The starting design is an antibody Fv set against a DUF4286 domain-containing protein from Sphingomonadaceae.

Target sequence: MANYILVVLTNAQPGRDDDFNAWYDDVHLRDVCAVPGILAARRYMAAPIQPAPDGARWRYLAIYEIETDNLQGVMDEMNARAGTDQMFVSDSLDVAGACATVFGAFSEQG

Starting design: VH: EVQLVESGGGLVQPGGSLRLSCAASGFTLSSYDMHWVRQAPGQGLEWVAYISSSGSTTSYADSVKGRFTISADTSKNTAYLQMNSLRAEDTAVYYCARNPNPGVWIFNLRAMDYWGQGTLVTVSS VL: DIQMTQSPSSLSASVGDRVTITCRASQSISIYLAWYQQKPGKAPKLLIYSASILQSGVPSRFSGSRSGTDFTLTISSLQPEDFATYYCQQWDGRSFLWTFGQGTKVEIK

Predicted complex (target, then binder):
């Protein structure tokens, strides 16, 4: 078993933040965490203070914790479910501007 | 350069069978979902079949369900459409097309970004 | 099952005209709608995916938009190479099926 995180950076479509957050919190987190190997999720919002002068490019962050010996299988299942009844994708999501990256555990000592 | 080359079309009698091939080059079939789409003479496009890049998910139009089977052989970088119990209304140009899934999940296009040239299937006595 | 009603079935236009083609879904659908261009004797070419995202290499005069169940392809200034047949296509995640509209032929006026 190896540990990964899936980092997802998103914005809502203009004027759709309430719909986006309701979908994300009430539907999407549950659907993604139902994929075998995805253990938990946390959401964050961009803070008003940023180190970059232009501010944050994305308003929302989701981090999913993954534990698996078959990362390709987790990704295949996410792909198969996206847009189906098992993982509804709201039209409030700005998918064109979204970014997602999987990172593997690199080092840790407690 | 990306290429998709369909072959195996021809004249067949009603009730007969054909196997279409879609040879891919310039990309790896295991990284793309694949489709077959047909177009009868003078008519519009009709989606026929889908197979996921892993081969784990297939889907068929109601008009062909139970008669056609889509498959892929990643070692030959080739997709196939097995067509059984052919009918006159199956006469069409058959295209294979790829569906990009790099950056998969919500980023899947659910659309076909590259199409082959097509192969003609004629079902006639 | 989702029906896609494409309109008009044909239109005549001149070079430089603004052209609008509409696809209406019979039920609410997600963002998975694409537009294709097909010239006689050729395979279709993807123009727009996810309702509004322009495929790489497609001229910026093409754009896509959505209002409820109405999806629109717009050509802002028609060029000679744009005379073709255009198809919308949706994917329905509920049934896991792809459906094309019947097509719109754009002809020289």
């Amino acid at each position: 078993m190896a540990n990964y995180i899936l980092v997802v950076l998103t914005n809502a479509q203009p004027g759709r933040d309430d719909d986006f957050n309701a979908w994300y919190d009430d539907v999407h987190l549950r659907d993604v965490c139902a994929v075998p190997g995805i253990l938990a999720a946390r959401r964050y919002m961009a803070a008003p203070i940023q180190p970059a002068p232009d501010g944050a490019r994305w308003r929302y962050l989701a981090i999913y914790e993954i534990e698996t010996d078959n990362l390709q299988g987790v990704m295949d299942e996410m792909n198969a479910r996206a847009g189906t009844d098992q993982m509804f994708v709201s039209d409030s999501l700005d998918v064109a501007g979204a970014c997602a990256t999987v990172f593997g555990a690199f080092s840790e000592q407690g | 350069e990306v290429q998709l080359v369909e072959s195996g079309g021809g004249l067949v009698q009603p009730g007969g069978s054909l196997r279409l091939s879609c040879a891919a080059s310039g990309f790896t079939l295991s990284s793309y979902d694949m489709h077959w789409v047909r177009q009868a003479p003078g008519q519009g496009l009709e989606w026929v079949a889908y197979i996921s890049s892993s081969g784990s998910t297939t889907s068929y139009a109601d008009s062909v369900k139970g008669r056609f089977t889509i498959s892929a052989d990643t070692s030959k970088n080739t997709a196939y459409l097995q067509m059984n119990s052919l009918r006159a209304e199956d006469t069409a140009v058959y295209y294979c097309a790829r569906n990009p899934n790099p950056g998969v999940w919500i980023f899947n296009l659910r659309a076909m970004d590259y199409w082959g040239q097509g192969t003609l299937v004629t079902v006639s006595s | 099952d989702i029906q896609m009603t494409q309109s008009p079935s044909s239109l005549s236009a001149s070079v430089g005209d603004r052209v609008t083609i509409t696809c209406r879904a019979s039920q609410s659908i997600s963002i998975y709608l694409a537009w294709y261009q097909q010239k006689p004797g050729k395979a279709p070419k993807l123009l727009i995916y996810s309702a509004s995202i322009l495929q790489s290499g497609v001229p910026s005069r093409f754009s896509g938009s959505r209002s409820g169940t109405d999806f629109t392809l717009t050509i802002s200034s028609l060029q000679p190479e744009d005379f073709a047949t255009y198809y919308c296509q949706q994917w329905d995640g509920r049934s896991f099926l792809w459906t094309f509209g019947q097509g719109t032929k754009v002809e020289i006026k």

Numbering runs sequentially along each chain, and binder residues are labelled heavy or light. CDR-H3 reaches the target's strands and the helix bearing target N79, with heavy W105 against target L6, V8, M78 and M87. The light chain covers the following loop, where light R66 forms a salt bridge with target D91. All structures and binding effects here, however plausible, are computed rather than measured.

## Variant 1

Light Y32 in CDR-L1 rests on target G83, and light G93 in CDR-L3 grazes the same loop. How would binding shift with light Y32->R/light G93->R?

Result: It is predicted to weaken sharply, with no reliable pose. Long, charged side chains may fit this loop poorly.

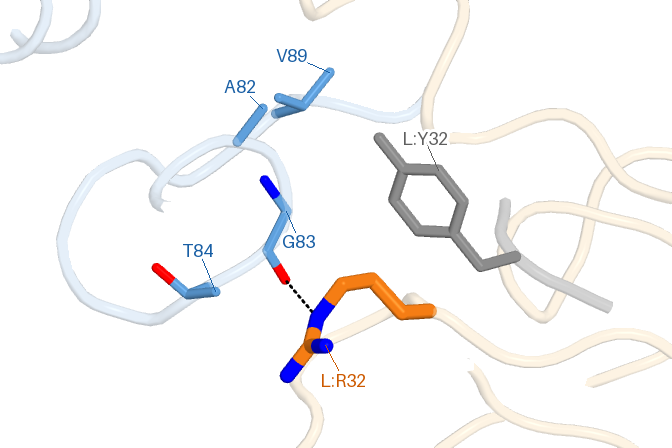
Light Y32->R near target G83, T84 and V89, with the old side chain gray, the new one orange and target residues blue. The close-ups each come from a single predicted structure, whose polar contacts are dashed; the discussion ignores those that don't recur across predictions.

## Variant 2

In CDR-H3, heavy V104 touches target N79 and heavy W105 lies against a hydrophobic patch, while light L97 has no lasting contact. Does heavy V104->T/heavy W105->T/light L97->Q bring stronger binding than the starting design?

Result: Yes, stronger binding is predicted, and this becomes the current lead. Heavy T104 meets target A100, and heavy T105 hydrogen-bonds to the backbone of target M78 and N79. CDR-H2 joins in, with heavy Y50 bonding to target N79 and heavy S54 to target D76. A slimmer loop tip may let it approach.

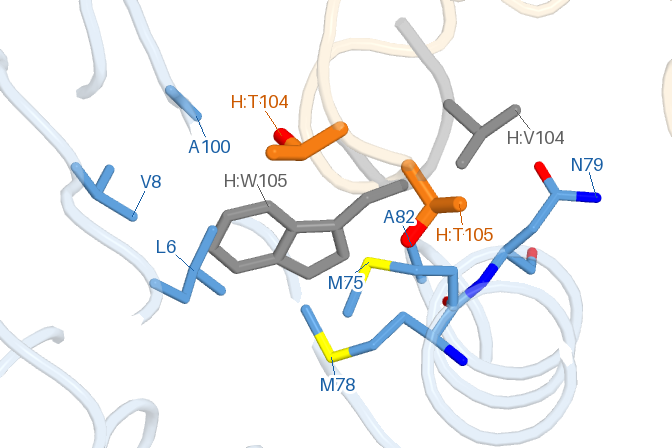
Heavy W105->T/heavy V104->T near target M78, N79 and A100.

## Variant 3

Heavy T104 touches target A100, and heavy T105 bonds to the helix backbone. What does heavy T104->L/heavy T105->Y do to the strength of the complex?

Result: It weakens it in the model. Heavy L104 meets target M75 and N79, and heavy Y105 bonds to target H28, but heavy Y50 loses target N79. Restoring bulk may displace CDR-H2.

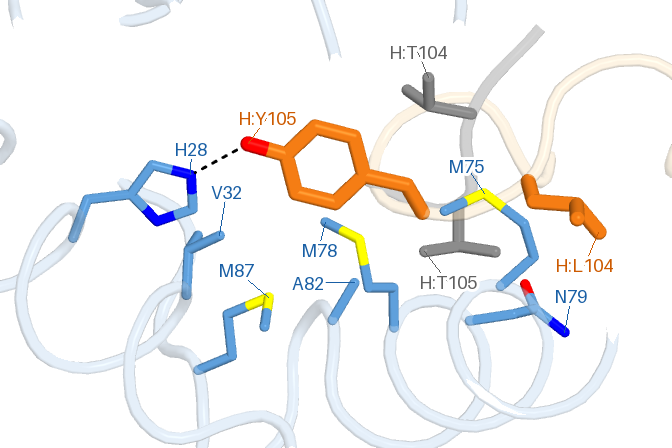
Heavy T105->Y/heavy T104->L near target H28, M75 and N79.

## Variant 4

Heavy S56 touches target D76, heavy F107 nestles among hydrophobic residues including target V8, L93 and V95, and light F96 meets target A80. Does heavy S56->V/heavy F107->M/light F96->I weaken the interaction?

Result: Yes, severely by prediction, and no dependable pose emerges. Losing the well-surrounded ring of heavy F107 is a plausible cause.

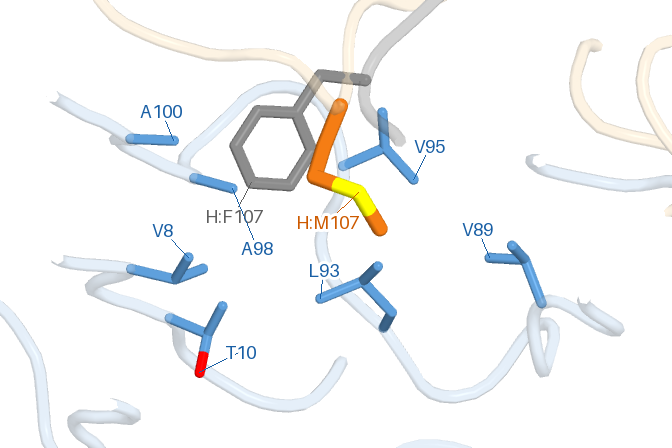
Heavy F107->M near target V8, L93 and V95.

## Variant 5

Heavy S56 sits by target D76, and light Y32 covers target G83. Is heavy S56->H/light Y32->N enhancing, neutral or detrimental for affinity?

Result: Highly detrimental, as computed, with the pose uncertain. Asparagine may be too small to cover the backbone that glycine leaves exposed, or histidine may crowd the helix.

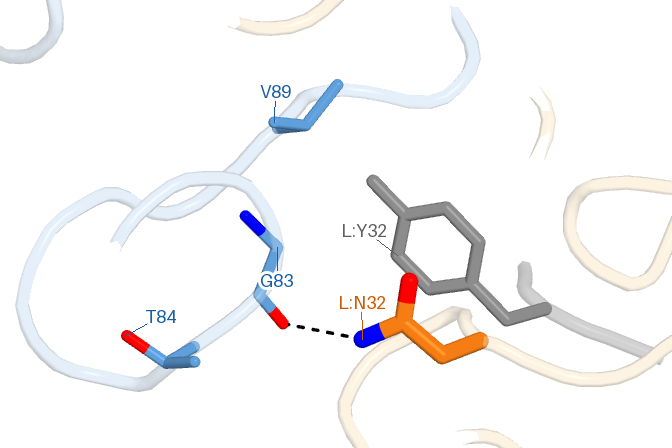
Light Y32->N near target G83, T84 and V89.

## Variant 6

Heavy G103 grazes target A100, and heavy T105 bonds to target M78 and N79. Any binding benefit from heavy G103->Y/heavy T105->Q?

Result: None; it is a large predicted liability. Heavy Y103 bonds to target Q72, but heavy Q105 leaves the helix and only brushes target V95. Heavy Y50 also loses its bond, suggesting that the larger residues reseat the binder.

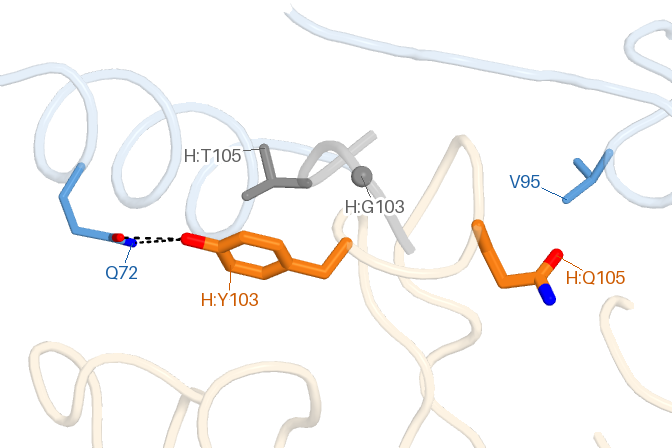
Heavy T105->Q/heavy G103->Y near target Q72 and V95, with the old binder laid onto the new pose.

## Variant 7

Heavy S56 touches target D76, while light I53 in CDR-L2 skims target Q13, V95 and A96. How would binding shift with heavy S56->E/light I53->V?

Result: It would probably weaken greatly, and the pose is unresolved. Glutamate could be repelled by target D76.

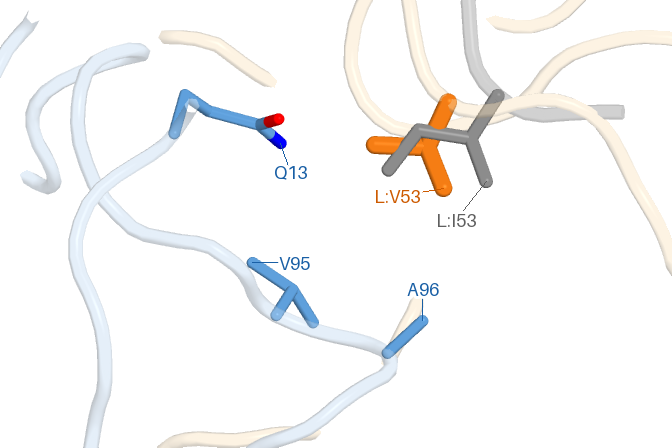
Light I53->V near target Q13, V95 and A96.

## Variant 8

Heavy Y50 bonds to target N79, and light S50 and light I53 lightly contact target V95. Does heavy Y50->A/light S50->N/light I53->N bring stronger binding than the current lead?

Result: No, predicted binding falls steeply, without a trustworthy pose. Alanine cannot make the hydrogen bond, and asparagines may suit the nonpolar valine poorly.

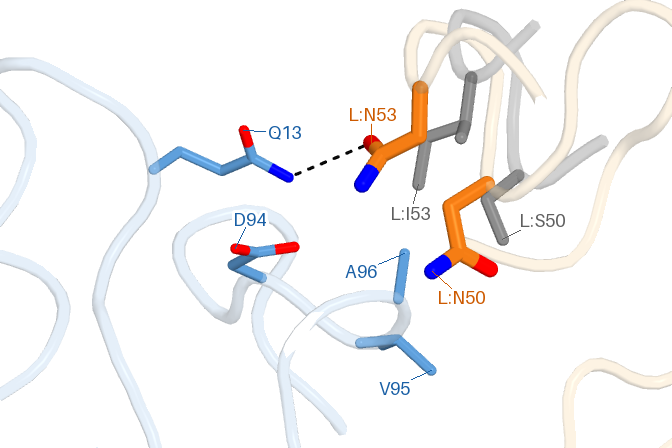
Light I53->N/light S50->N near target V95 and A96.

## Variant 9

Heavy A111 in CDR-H3 has no lasting contact, and light W91 in CDR-L3 lies on target G83 and T84. What does heavy A111->V/light W91->F do to the strength of the complex?

Result: It is predicted to strengthen it, and both mutations enter the current lead. Light F91 keeps target G83, while heavy V111 stays off the target. Heavy L109 gains target V95, light I31 target V89, and light F96 target T84. The smaller ring may let neighbouring loops settle closer.

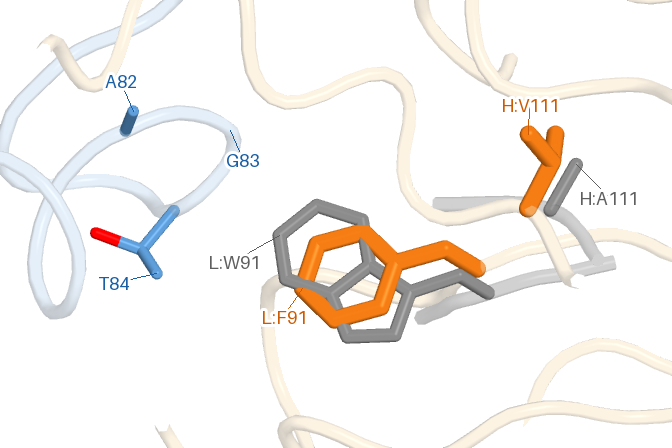
Light W91->F/heavy A111->V near target A82, G83 and T84.

## Variant 10

Heavy I106 makes no persistent contact, and light S30 bonds to the backbone of target V89. Does heavy I106->L/light S30->W weaken the interaction?

Result: Yes, the modelled interaction is much weaker. Heavy L106 reaches target V8 and A100, and heavy T104 gains backbone bonds, but heavy F107 leaves target V8 and A98. Light W30 merely brushes the loop. The lost serine bond and shifted phenylalanine may outweigh the gains.

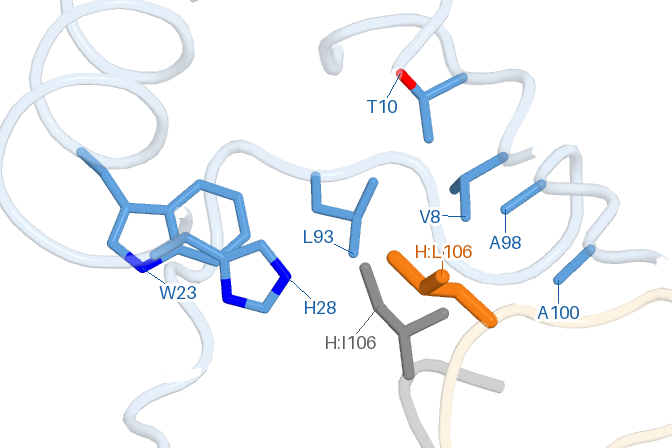
Heavy I106->L near target V8, A98 and A100.

## Variant 11

Light Y32 rests on target G83, and light S50 grazes target V95. Is light Y32->Q/light S50->Y enhancing, neutral or detrimental?

Result: Strongly detrimental in the prediction. Light Q32 retains target G83, and light Y50 meets target V89 and V95. However, light S30 and light I31 both lose target V89, so the new ring may be displacing CDR-L1.

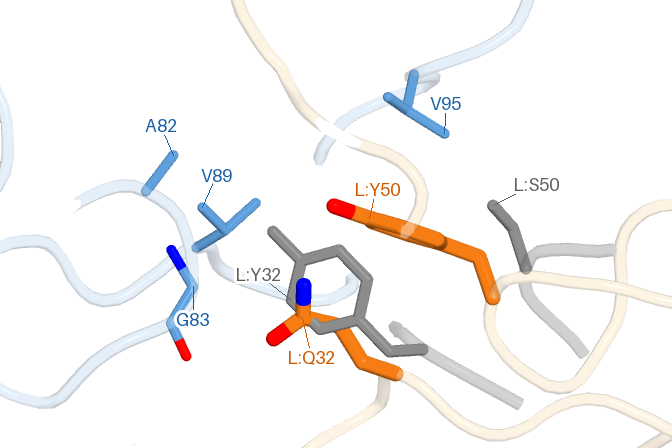
Light Y32->Q/light S50->Y near target G83, V89 and V95.

## Variant 12

Heavy N101 in CDR-H3 skims target N79, and light F96 touches target T84. Any binding benefit from heavy N101->K/light F96->M?

Result: Yes, a predicted benefit, making this the current lead. Heavy K101 has no stable contact and light M96 only grazes target T84, so the effect seems indirect. Heavy D33 replaces heavy Y50 in bonding to target N79, and heavy N108 gains a bond to that residue's backbone. Heavy S54 still touches target D76 but loses its hydrogen bond.

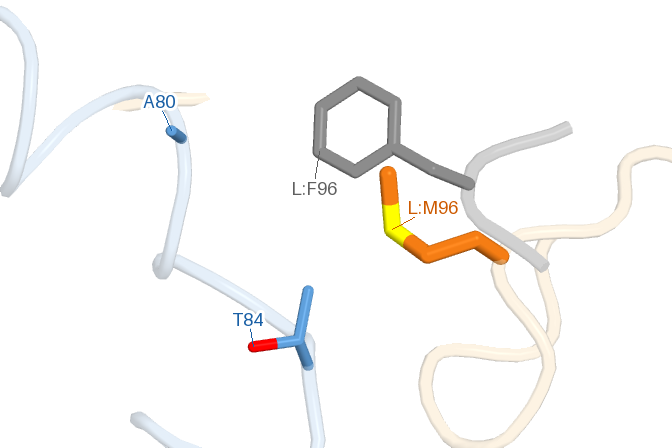
Light F96->M near target A80 and T84.

## Variant 13

Heavy D33 in CDR-H1 bonds to target N79, and light Y32 covers target G83. How would binding shift with heavy D33->T/light Y32->F?

Result: It would likely weaken drastically, with no convincing pose. Threonine may fall short of target N79, though the lost tyrosine hydroxyl could also matter.

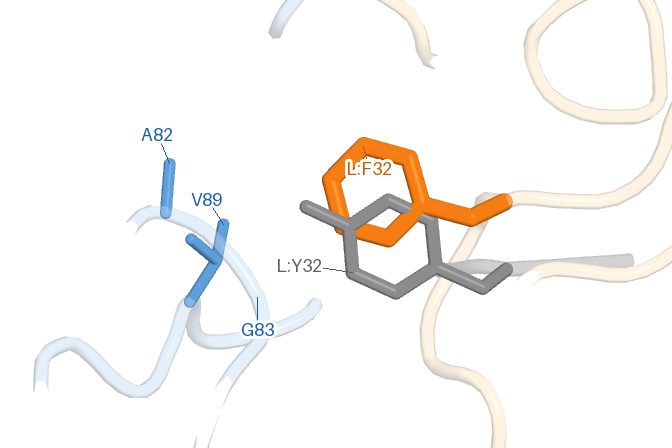
Light Y32->F near target A82, G83 and V89.

## Variant 14

Light Y32 and light F91 both lie against target G83. Does light Y32->W/light F91->Y bring stronger binding than the current lead?

Result: No, computed binding is far weaker and the pose unreliable. Enlarging both side chains may overfill their shared site.

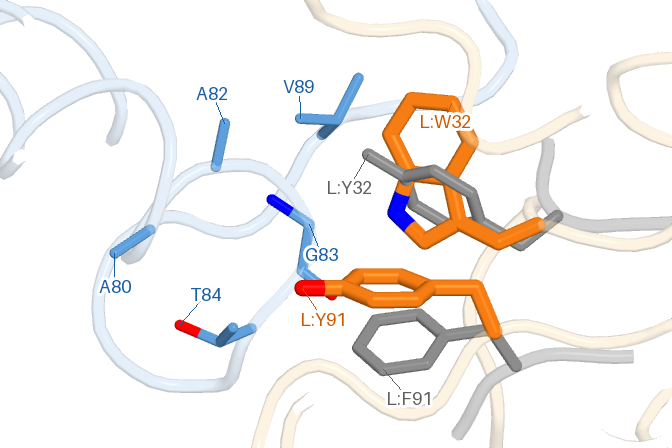
Light Y32->W/light F91->Y near target A82, G83 and T84.

## Variant 15

Heavy S54 touches target D76, heavy N108 bonds to target N79, and light G93 brushes target G83 through D85. What does heavy S54->D/heavy N108->W/light G93->S do to the strength of the complex?

Result: It weakens it greatly in the model, leaving the pose undetermined. Tryptophan probably cannot reproduce the asparagine's bonds, and aspartate may repel target D76.

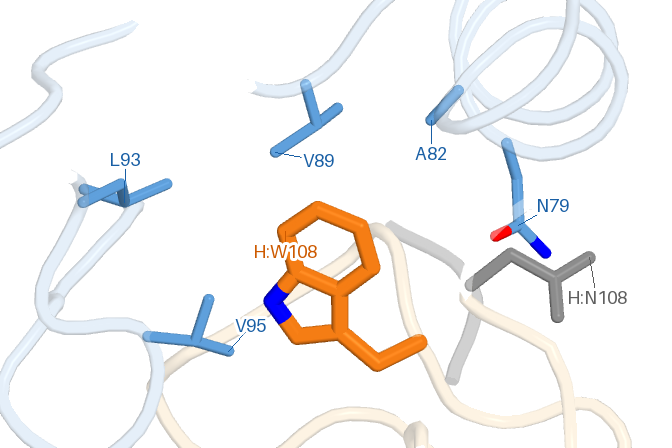
Heavy N108->W near target N79, A82 and V89.

## Variant 16

Heavy T104 touches target A98, light S30 bonds to target V89, and light R94 lies against target D85. Does heavy T104->E/light S30->K/light R94->G weaken the interaction?

Result: Yes, a large loss is predicted. Heavy E104 makes a backbone bond with target A100, but light K30 trades the serine's bond for contact with target F88, and light G94 hardly reaches target D85. These light-chain losses may dominate.

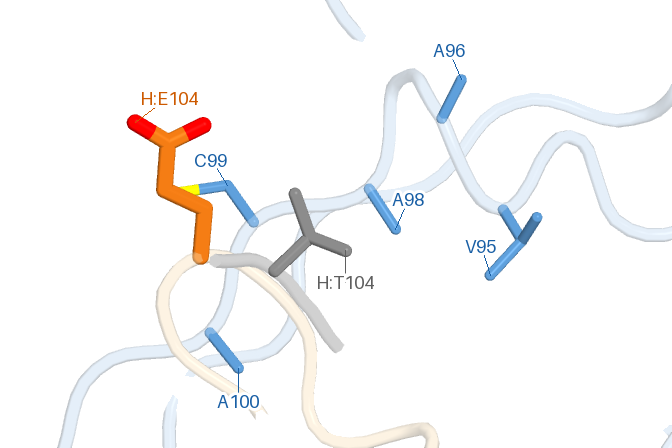
Heavy T104->E near target A98, C99 and A100.

## What the predictions favor

Variant 12 is the best design, with a confidently modelled interface and far stronger predicted binding than the start. It carries heavy N101->K/V104->T/W105->T/A111->V and light W91->F/F96->M/L97->Q.

Final design: VH: EVQLVESGGGLVQPGGSLRLSCAASGFTLSSYDMHWVRQAPGQGLEWVAYISSSGSTTSYADSVKGRFTISADTSKNTAYLQMNSLRAEDTAVYYCARNPKPGTTIFNLRVMDYWGQGTLVTVSS VL: DIQMTQSPSSLSASVGDRVTITCRASQSISIYLAWYQQKPGKAPKLLIYSASILQSGVPSRFSGSRSGTDFTLTISSLQPEDFATYYCQQFDGRSMQWTFGQGTKVEIK

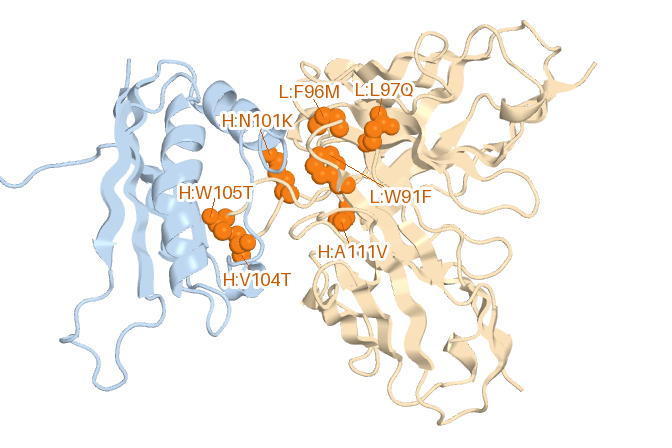
The final complex, with the target pale blue, the binder pale orange and side chains that differ from the start as orange spheres.

Mutations always came in groups, so individual preferences are inferences. The predictions favor hydrogen-bonding partners around target N79: heavy D33, heavy N108 and, for the backbone, heavy R110. They favor small threonines at heavy 104 and 105, which end up on target A98, and an aromatic heavy F107, which ends up against target L6 and M78.

On the target's loop, they favor light Y32 and light F91 over target G83, a small light S30 bonding to target V89, and arginines at light 66 and 94 facing target D91 and D85. Nonpolar light I53 suits target V95 and A96.

They argue against bulk at heavy 103 to 105, acidic residues near target D76, and giving up backbone bonds to target V89 for extra packing. Every variant replacing light Y32 or heavy S56 fares far worse, so both are best left alone.